# An antibody Fv against an XRE-family regulator

A cysteine near the end of a helix, just before a short loop, was the landmark of this site. It belongs to a putative XRE-family transcriptional regulator from Actinomycetes, and our binder was an antibody Fv. Every structure and outcome here was computed, and nothing was tested at the bench.

The target sequence: MAPPGIGRLIRLARQRRGLSQYQVADALASCSGNHCVDRNRVARWERGGRVPDPYWRHWLGLVLELPRGRLDQAARISYAQRDYYGRIRR

The starting design: VH: EVQLVESGGGVVQPGGSLRLSCVASGFSVSKYQINWVRQAPGKGLEWVAFVDARIDYEYYAESVRGRFTISRDDSKNTVFLQMDSLRPEDTAIYYCAKMPRRRLFRRGENYLDHWGQGTLVTVSS VL: QSALTQPASVSGSPGQSITISCTGTSSDIGGGGYVSWYRQHPGEAPKAIIFDTSKRPSGISNRFSGSKFGNTASLTISGLQAEDEADYYCAAFDDSGKRLFGGGTKVTVL

Predicted starting complex, target first:
Amino acid sequence: MAPPGIGRLIRLARQRRGLSQYQVADALASCSGNHCVDRNRVARWERGGRVPDPYWRHWLGLVLELPRGRLDQAARISYAQRDYYGRIRR
Amino acid sequence: EVQLVESGGGVVQPGGSLRLSCVASGFSVSKYQINWVRQAPGKGLEWVAFVDARIDYEYYAESVRGRFTISRDDSKNTVFLQMDSLRPEDTAIYYCAKMPRRRLFRRGENYLDHWGQGTLVTVSS
Amino acid sequence: QSALTQPASVSGSPGQSITISCTGTSSDIGGGGYVSWYRQHPGEAPKAIIFDTSKRPSGISNRFSGSKFGNTASLTISGLQAEDEADYYCAAFDDSGKRLFGGGTKVTVL
């Protein structure tokens, strides 16, 4: 069974903690001191529209209680999926 | 009284190394994010790196990544900036500055509320 | 080259109001990034005068106010005084975690 991409991992971890996308965004902003994150950005990460970069993966690990290595592995899977689908669409 | 005092600046040749110190008083470096910001002569401010002791996390500007290393000694209430492979464009006054304390699920203040006086680093032949 | 664009200089007479702009992108100021402003007198370290876009630290005169609209933040100094002559820098995070500074604005009191 193929491991999930990072969007699905984020959504499942958020739901496991009983957090809304707004609450995750608010926690990311408060933890990092960086307010360039809102609910829309979390939603975009979850549905696969964007892969969170290494900076946000660190803070996501803190907020979602996920090892950084799991997030990094899931990000690599998501990049591979986007690259494959990008070639098909072209 | 909250204070930050930088030291360790000096003149060094390209490719050389320096280690800057930022000694804090009136607060514990183990509880706050500490930033290094530099200012080239006659130029503006440029962010260099931060360390967030609460989660033991360091983050670097791309221009210094791989050459600079930030670290702490909590027993001396000090943050360090180890600068290797120095280049002429690293010539600047280096400031350390702190952010206010932050907590999970609570809006943090996003600014540098206290700054040191700076220490001059000159990289030239 | 700075990531946030400020005018190089702004001048005004005592008692007037001046406004300094700070323009970024949808990836920083426009992306919800909060803006801080720092004043630097010659030979001194910067001092924070505005945080969270519009709030003043304790001890900062209410002559200083901040706002933002879209990708542009503004610092307004009302009742301009001689001691306001300094360099002023805006700062914000971008969406990749970089802390950005503007290029600085020299304020001259005529």
């Amino acid at each position: 069974m193929a491991p999930p991409g990072i969007g699905r991992l984020i959504r499942l971890a958020r739901q496991r903690r009983g957090l809304s996308q707004y609450q995750v965004a608010d926690a990311l902003a408060s933890c990092s001191g960086n307010h360039c994150v809102d609910r829309n950005r979390v939603a975009r990460w979850e549905r696969g529209g964007r892969v969170p970069d290494p900076y946000w993966r660190h803070w996501l690990g803190l907020v979602l209680e996920l090892p950084r290595g799991r997030l990094d592995q899931a990000a690599r899977i998501s990049y591979a999926q986007r690259d494959y689908y990008g070639r098909i669409r072209r | 009284e909250v204070q930050l005092v930088e030291s360790g600046g000096g003149v060094v040749q390209p490719g050389g190394s320096l280690r800057l110190s930022c000694v804090a008083s009136g607060f514990s470096v183990s509880k706050y994010q500490i930033n290094w910001v530099r200012q080239a002569p006659g130029k503006g401010l440029e962010w260099v790196a931060f360390v967030d002791a609460r989660i033991d996390y360091e983050y670097y500007a791309e221009s210094v990544r791989g050459r600079f290393t930030i670290s702490r000694d909590d027993s001396k209430n000090t943050v360090f900036l180890q600068m290797d492979s120095l280049r002429p464009e690293d010539t600047a006054i280096y400031y350390c500055a702190k952010m206010p304390r932050r907590r999970l699920f609570r809006r943090g203040e996003n600014y540098l509320d206290h700054w040191g006086q700076g220490t001059l680093v000159t990289v030239s032949s | 080259q700075s990531a946030l664009t400020q005018p190089a200089s702004v001048s005004g007479s005592p008692g007037q109001s001046i406004t300094i702009s700070c323009t970024g992108t949808s990836s920083d100021i426009g992306g919800g990034g909060y803006v801080s402003w720092y004043r630097q007198h010659p030979g001194e370290a910067p001092k924070a005068i505005i945080f969270d876009t519009s709030k003043r630290p304790s001890g900062i005169s209410n002559r200083f106010s901040g706002s933002k609209f879209g990708n542009t933040a503004s610092l307004t100094i009302s009742g301009l005084q001689a001691e306001d002559e300094a360099d002023y820098y805006c700062a914000a995070f971008d969406d990749s975690g970089k802390r950005l500074f503007g290029g600085g604005t020299k304020v001259t009191v005529l």

Binder residues carry H: or L: for the heavy or light chain, numbered sequentially along each, and target residues carry no prefix. At the outset, the heavy chain met that cysteine, Cys31, and the helical face bearing Tyr55, His58, Trp59 and Leu62. The light chain lay along the loop from Gly33 to Cys36. Each mutant was made from the running best and compared with it.

## 1. H:p.Phe105Trp

We began in CDR-H3, where H:Phe105 rested against Leu19 and Ala27. With tryptophan there, the mutant ranked far worse. No reliable binding pose emerged, perhaps because the larger indole could not fit where a phenyl ring had.

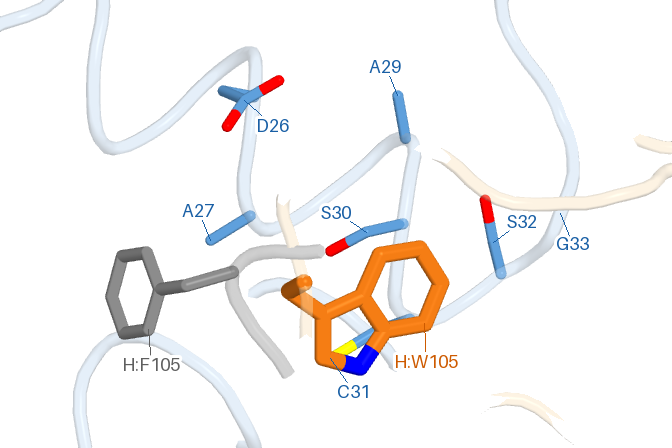
H:p.Phe105Trp is overlaid on the earlier pose near Ala27 and Cys31, with the old side chain gray, the new one orange and target residues blue. Only one of the repeated predictions is pictured each time, with dashes for its possible hydrogen bonds; the text follows the consensus of the predictions, so the two can differ.

## 2. L:p.Tyr34Pro

In CDR-L1, L:Tyr34 packed against His35 of the target loop. Proline in its place ranked far worse and left the complex without a dependable pose. It removed an aromatic partner for the histidine and constrained the backbone, and either could have been costly.

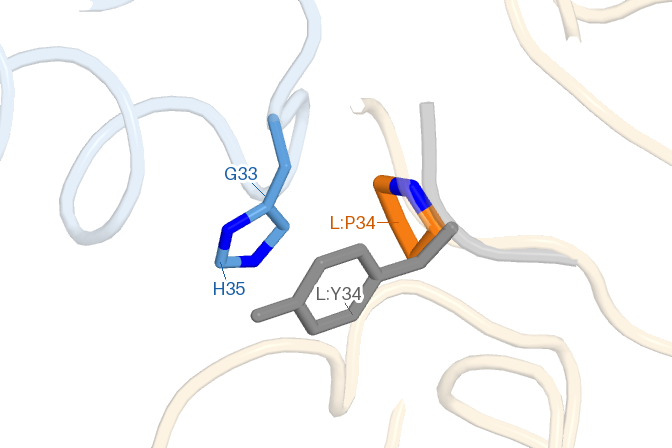
L:p.Tyr34Pro is overlaid on the earlier pose beside Gly33 and His35.

## 3. L:p.Phe93Val

L:Phe93, in CDR-L3, lay against Gly33 and Asn34. The valine mutant ranked far worse, and its placement on the target was uncertain. A short side chain that branches close to the backbone may have been unable to reach the loop.

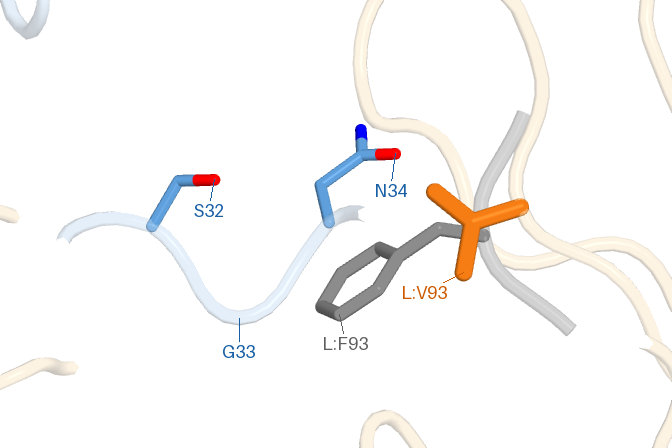
L:p.Phe93Val is shown with Ser32, Gly33 and Asn34.

## 4. L:p.Ser96Val

Further along CDR-L3, L:Ser96 made a hydrogen bond to Asp53. Changing it to valine gave a design that ranked far worse, with no trustworthy pose. Valine lacks the hydroxyl, but it also adds branched, greasy bulk beside a carboxylate, and this mutant could not separate those effects.

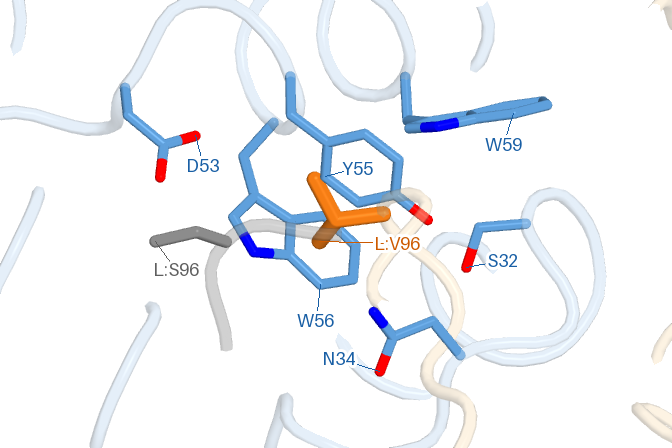
L:p.Ser96Val is overlaid on the earlier pose near Asp53, Tyr55 and Trp56.

## 5. L:p.Tyr34Ser

We returned to L:Tyr34, the partner of His35, this time with serine. It too ranked far worse and produced no convincing complex. Since serine imposes none of proline's backbone restraint, the simplest reading of both mutants was that the tyrosine ring mattered.

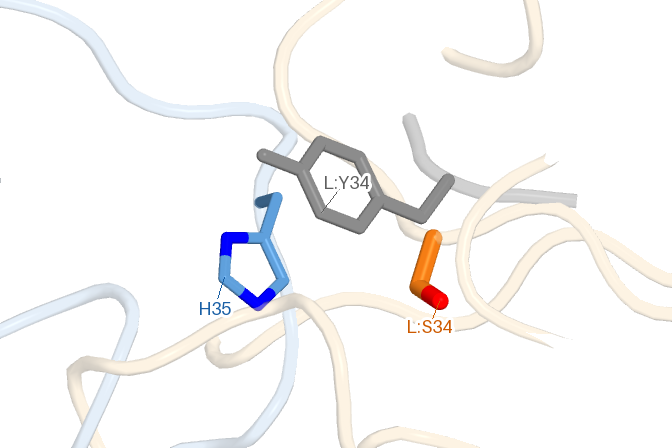
L:p.Tyr34Ser is overlaid on the earlier pose beside His35.

## 6. H:p.Ile55Glu

Over in CDR-H2, H:Ile55 made hydrophobic contact with Trp59 and Leu62. Glutamate ranked better, and this mutant became the running best.

The new side chain still touched Leu62 but no longer packed on Trp59, so the contacts did not explain the gain. Possibly the position was exposed enough to suit a residue that could offer its methylenes to the target and its charge to water.

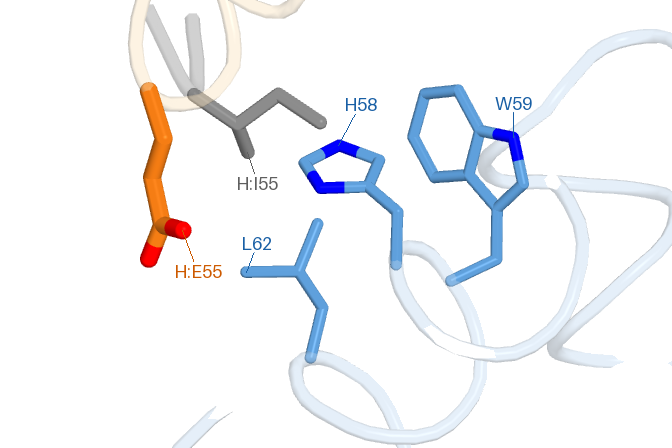
H:p.Ile55Glu is shown with His58, Trp59 and Leu62.

## 7. L:p.Asp95Leu

L:Asp95, in CDR-L3, used its backbone to hydrogen-bond with Arg41 and Trp56. The leucine version ranked far worse and had no credible pose. Leucine has the same backbone groups, so the side chain probably mattered indirectly, by shaping the loop or supplying negative charge near Arg41.

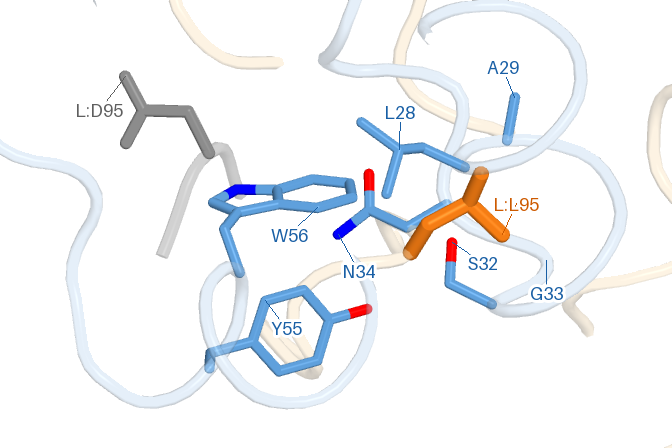
L:p.Asp95Leu is overlaid on the earlier pose near Asn34, Tyr55 and Trp56.

## 8. L:p.Asp95Glu

Next, the same aspartate, with its backbone bonds to Arg41 and Trp56, became glutamate. The ranking was essentially unchanged, and we kept aspartate.

Those bonds survived. Elsewhere, H:Phe50 met Tyr55 and H:Asp52 engaged His58, while H:Arg102 lost its hydrogen bond to the Cys31 backbone. Set beside leucine, glutamate suggested that acidic character counted for more than exact length.

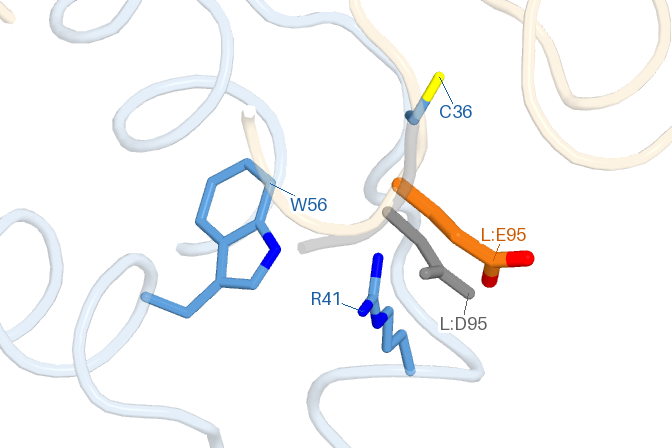
L:p.Asp95Glu is shown with Cys36, Arg41 and Trp56.

## 9. L:p.Gly97Tyr

L:Gly97, also in CDR-L3, only grazed Asn34 and Tyr55. Installing tyrosine ranked far worse, and the binder could not be placed with confidence. There may have been no room for a ring, or the turn may have needed glycine's flexibility.

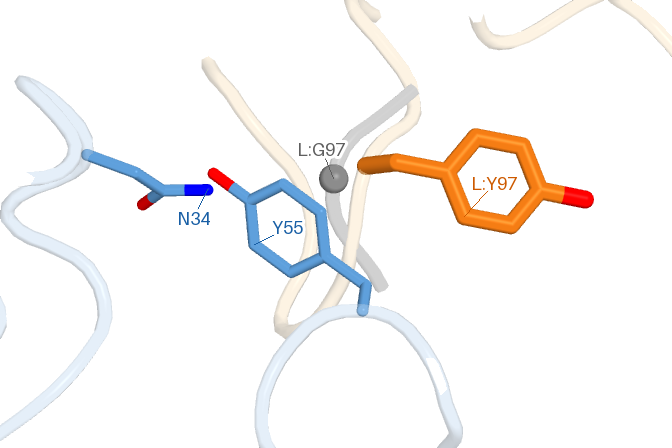
L:p.Gly97Tyr is shown with Asn34 and Tyr55.

## 10. L:p.Asp28Lys

In CDR-L1, L:Asp28 made only glancing contact with Cys36. Reversing its charge with lysine ranked worse.

Lysine did pack on Cys36, and CDR-H2 gained hydrogen bonds to His58 and the Gly61 backbone. However, the backbone bond from L:Asp94 to Asn34 disappeared, as did the one linking H:Arg102 to Cys31. Aspartate may have helped organize the light-chain loops, and positive charge may have suited this arginine-rich target poorly.

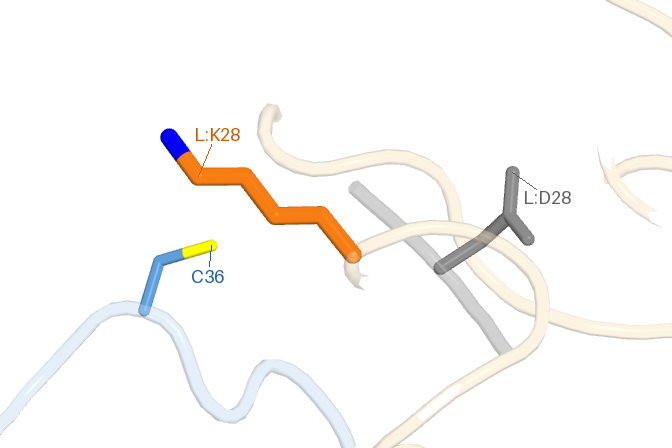
L:p.Asp28Lys is shown near Cys36, with the old binder overlaid on the new pose.

## 11. L:p.Gly32Ala

Nearby, L:Gly32 brushed His35. Adding a methyl group gave a mutant that ranked worse, although the alanine now packed on that histidine. The other contact changes matched those of the neutral L:p.Asp95Glu, so they offered little explanation. Alanine may have strained a loop conformation that glycine adopts easily.

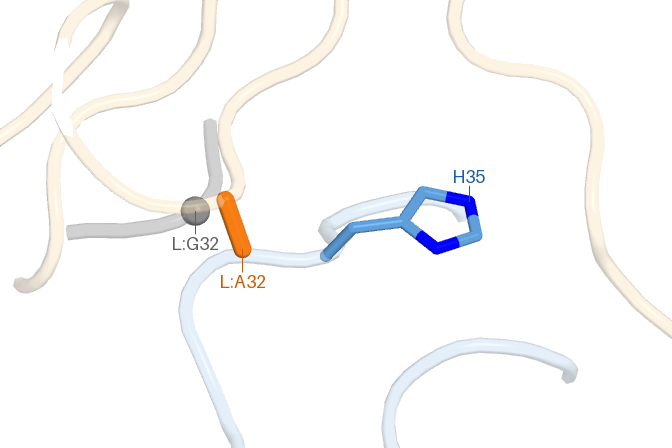
L:p.Gly32Ala is shown beside His35.

## 12. L:p.Ser96Ala

In the running best, L:Ser96 now merely skimmed Asp53 and Tyr55. Alanine ranked about level with it and was not carried forward. The same faint contacts remained, so the hydroxyl seemed dispensable here. That pointed to bulk as valine's problem, although valine had been tested in the starting design.

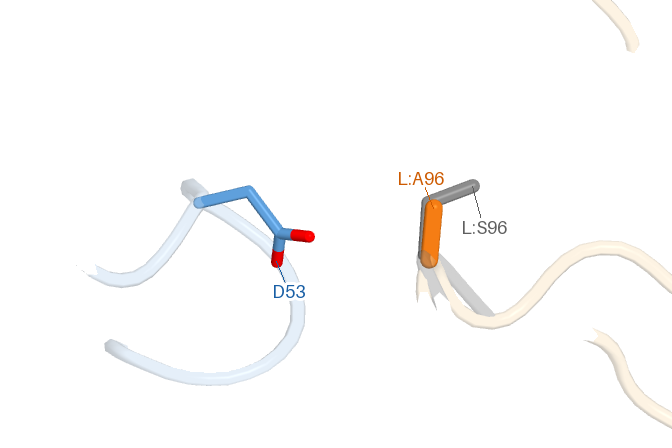
L:p.Ser96Ala is shown beside Asp53.

## 13. H:p.Tyr57Phe

Back in CDR-H2, H:Tyr57 sat against Tyr55 and His58. Without its hydroxyl the design ranked better, and we adopted it as the running best.

Phenylalanine kept those partners and reached Pro54 and Arg68, while H:Phe50 came onto Tyr55. Shedding a polar group that prefers water plausibly let the ring settle more closely against the helix.

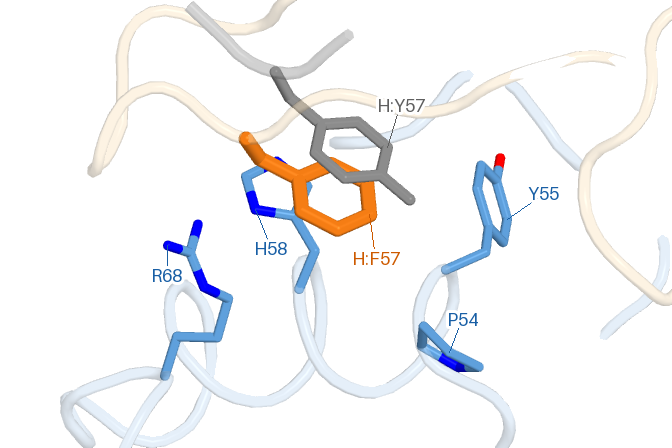
H:p.Tyr57Phe is shown with Pro54, Tyr55, His58 and Arg68.

## 14. L:p.Phe93Leu

We then revisited L:Phe93, still against Gly33 and Asn34, with leucine. This ranked better and joined the mutations carried forward.

Leucine packed on Asn34 alone, but the heavy chain gained hydrogen bonds to the target backbone: H:Arg54 to Cys31, and H:Arg102 to Ala29 and Ser30. Slimmer than phenylalanine yet longer than valine, leucine may have held the loop while letting the heavy chain seat more snugly.

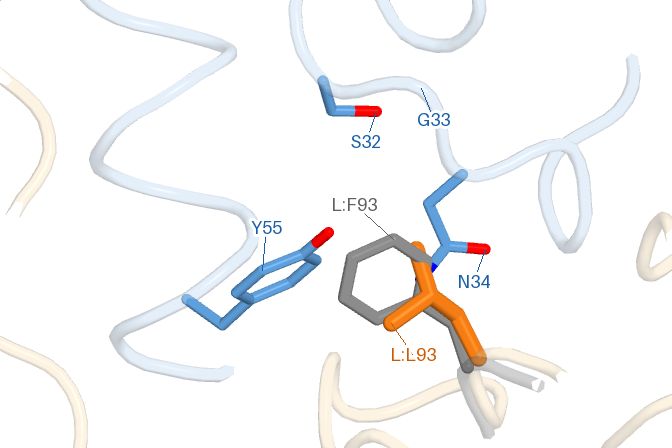
L:p.Phe93Leu is shown with Ser32, Gly33, Asn34 and Tyr55.

## 15. L:p.Leu93Pro

That leucine, resting on Asn34, was next exchanged for proline. The result ranked worse, so leucine stayed.

Proline still touched Asn34, but H:Arg54 left Cys31 and Trp59 for His58 and Gly61, and H:Arg102 released Ala29. A short, rigid residue here seemed to shift the seating of the other chain.

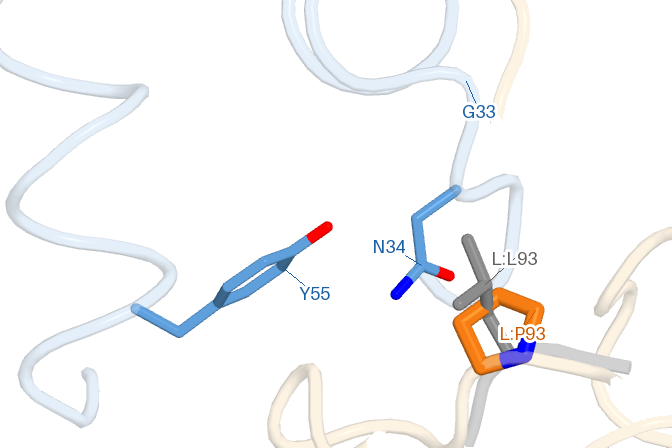
L:p.Leu93Pro is shown with Gly33, Asn34 and Tyr55.

## 16. H:p.Arg54Phe

H:Arg54, in CDR-H2, hydrogen-bonded to the Cys31 backbone and lay across Trp59 and Leu62. Phenylalanine ranked worse.

The ring packed on His58, Gly61 and Leu62 but could not donate that bond. H:Arg102 gained contact with Trp59 while losing its bonds to Ala29 and Ser30, and H:Leu104 left Val63. Arginine's combination of a long stem and a polar tip probably suited this spot more than packing alone.

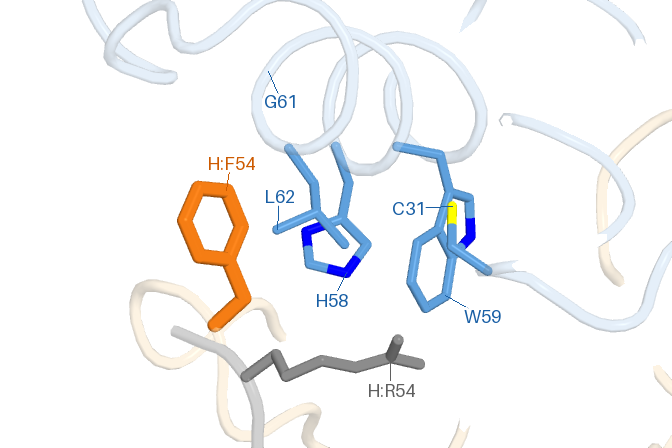
H:p.Arg54Phe is shown with Cys31, His58, Trp59, Gly61 and Leu62.

## 17. L:p.Asp28Pro

L:Asp28, at the fringe of Cys36, was changed to proline. This mutant ranked far worse.

Proline made no lasting target contact. H:Arg54 moved from Cys31 and Trp59 toward His58, which H:Asp52 also engaged, and H:Arg102 lost Ala29. Together with lysine, this suggested that the aspartate supported the loop's shape or charge, with proline's rigidity an added burden.

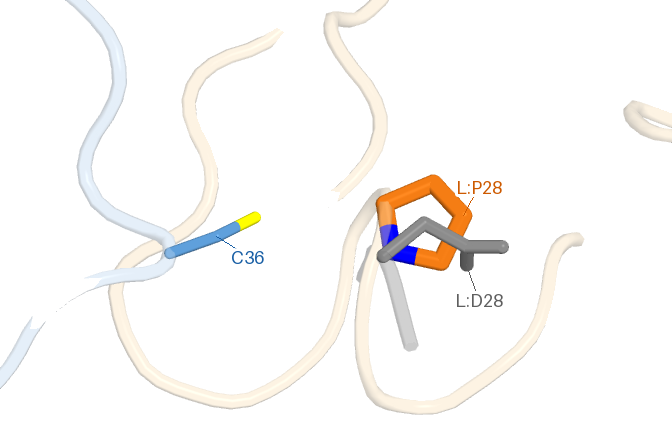
L:p.Asp28Pro is shown near Cys36.

## What the predictions favored

The best design overall was mutant 14, carrying H:p.Ile55Glu/H:p.Tyr57Phe/L:p.Phe93Leu. It ranked far better than the start, and its interface was predicted with confidence.

Its sequence: VH: EVQLVESGGGVVQPGGSLRLSCVASGFSVSKYQINWVRQAPGKGLEWVAFVDAREDFEYYAESVRGRFTISRDDSKNTVFLQMDSLRPEDTAIYYCAKMPRRRLFRRGENYLDHWGQGTLVTVSS VL: QSALTQPASVSGSPGQSITISCTGTSSDIGGGGYVSWYRQHPGEAPKAIIFDTSKRPSGISNRFSGSKFGNTASLTISGLQAEDEADYYCAALDDSGKRLFGGGTKVTVL

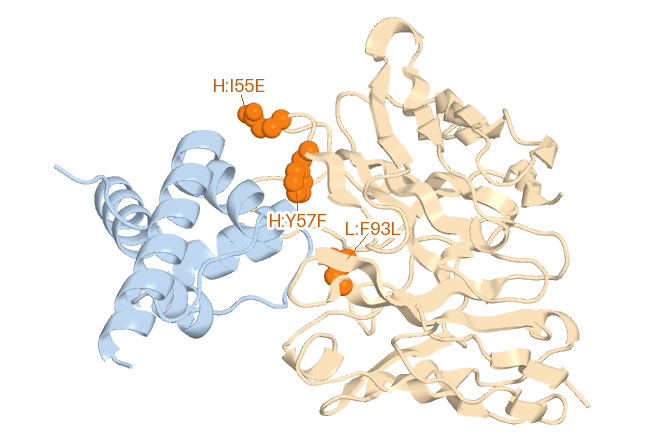
The whole final complex has the target in pale blue, the binder in pale orange and the side chains that differ from the start as orange spheres.

Around Cys31, the predictions favored long hydrogen-bond donors for the target backbone, supplied by H:Arg54 and H:Arg102. Hydrophobic packing flanked them, with H:Leu104 on Cys31, Leu62 and Val63, and H:Phe105 on Ala27. The Tyr55 and His58 face was met by the aromatic H:Phe50, H:Phe57 and H:Tyr59, and glutamate was preferred to isoleucine at H:55, which ended up against His58.

Along the target loop, the models favored tyrosine at L:34 for His35 and leucine at L:93 for Asn34. H:Asn110 bonded to the Gly33 backbone, while the CDR-L3 backbone held Asn34, Arg41 and Trp56. Acidic residues were preferred at L:28 and L:95, a small residue at L:96, and glycine at L:32 and L:97.

The changes predicted to weaken the design were prolines in the light-chain loops, extra bulk at H:105 or at the small positions, shortened side chains at L:34 or L:93, and loss of the acidic residues or H:Arg54. A new contact alone was a poor guide, and the predictions favored modest changes that preserved the likely shape of the loops.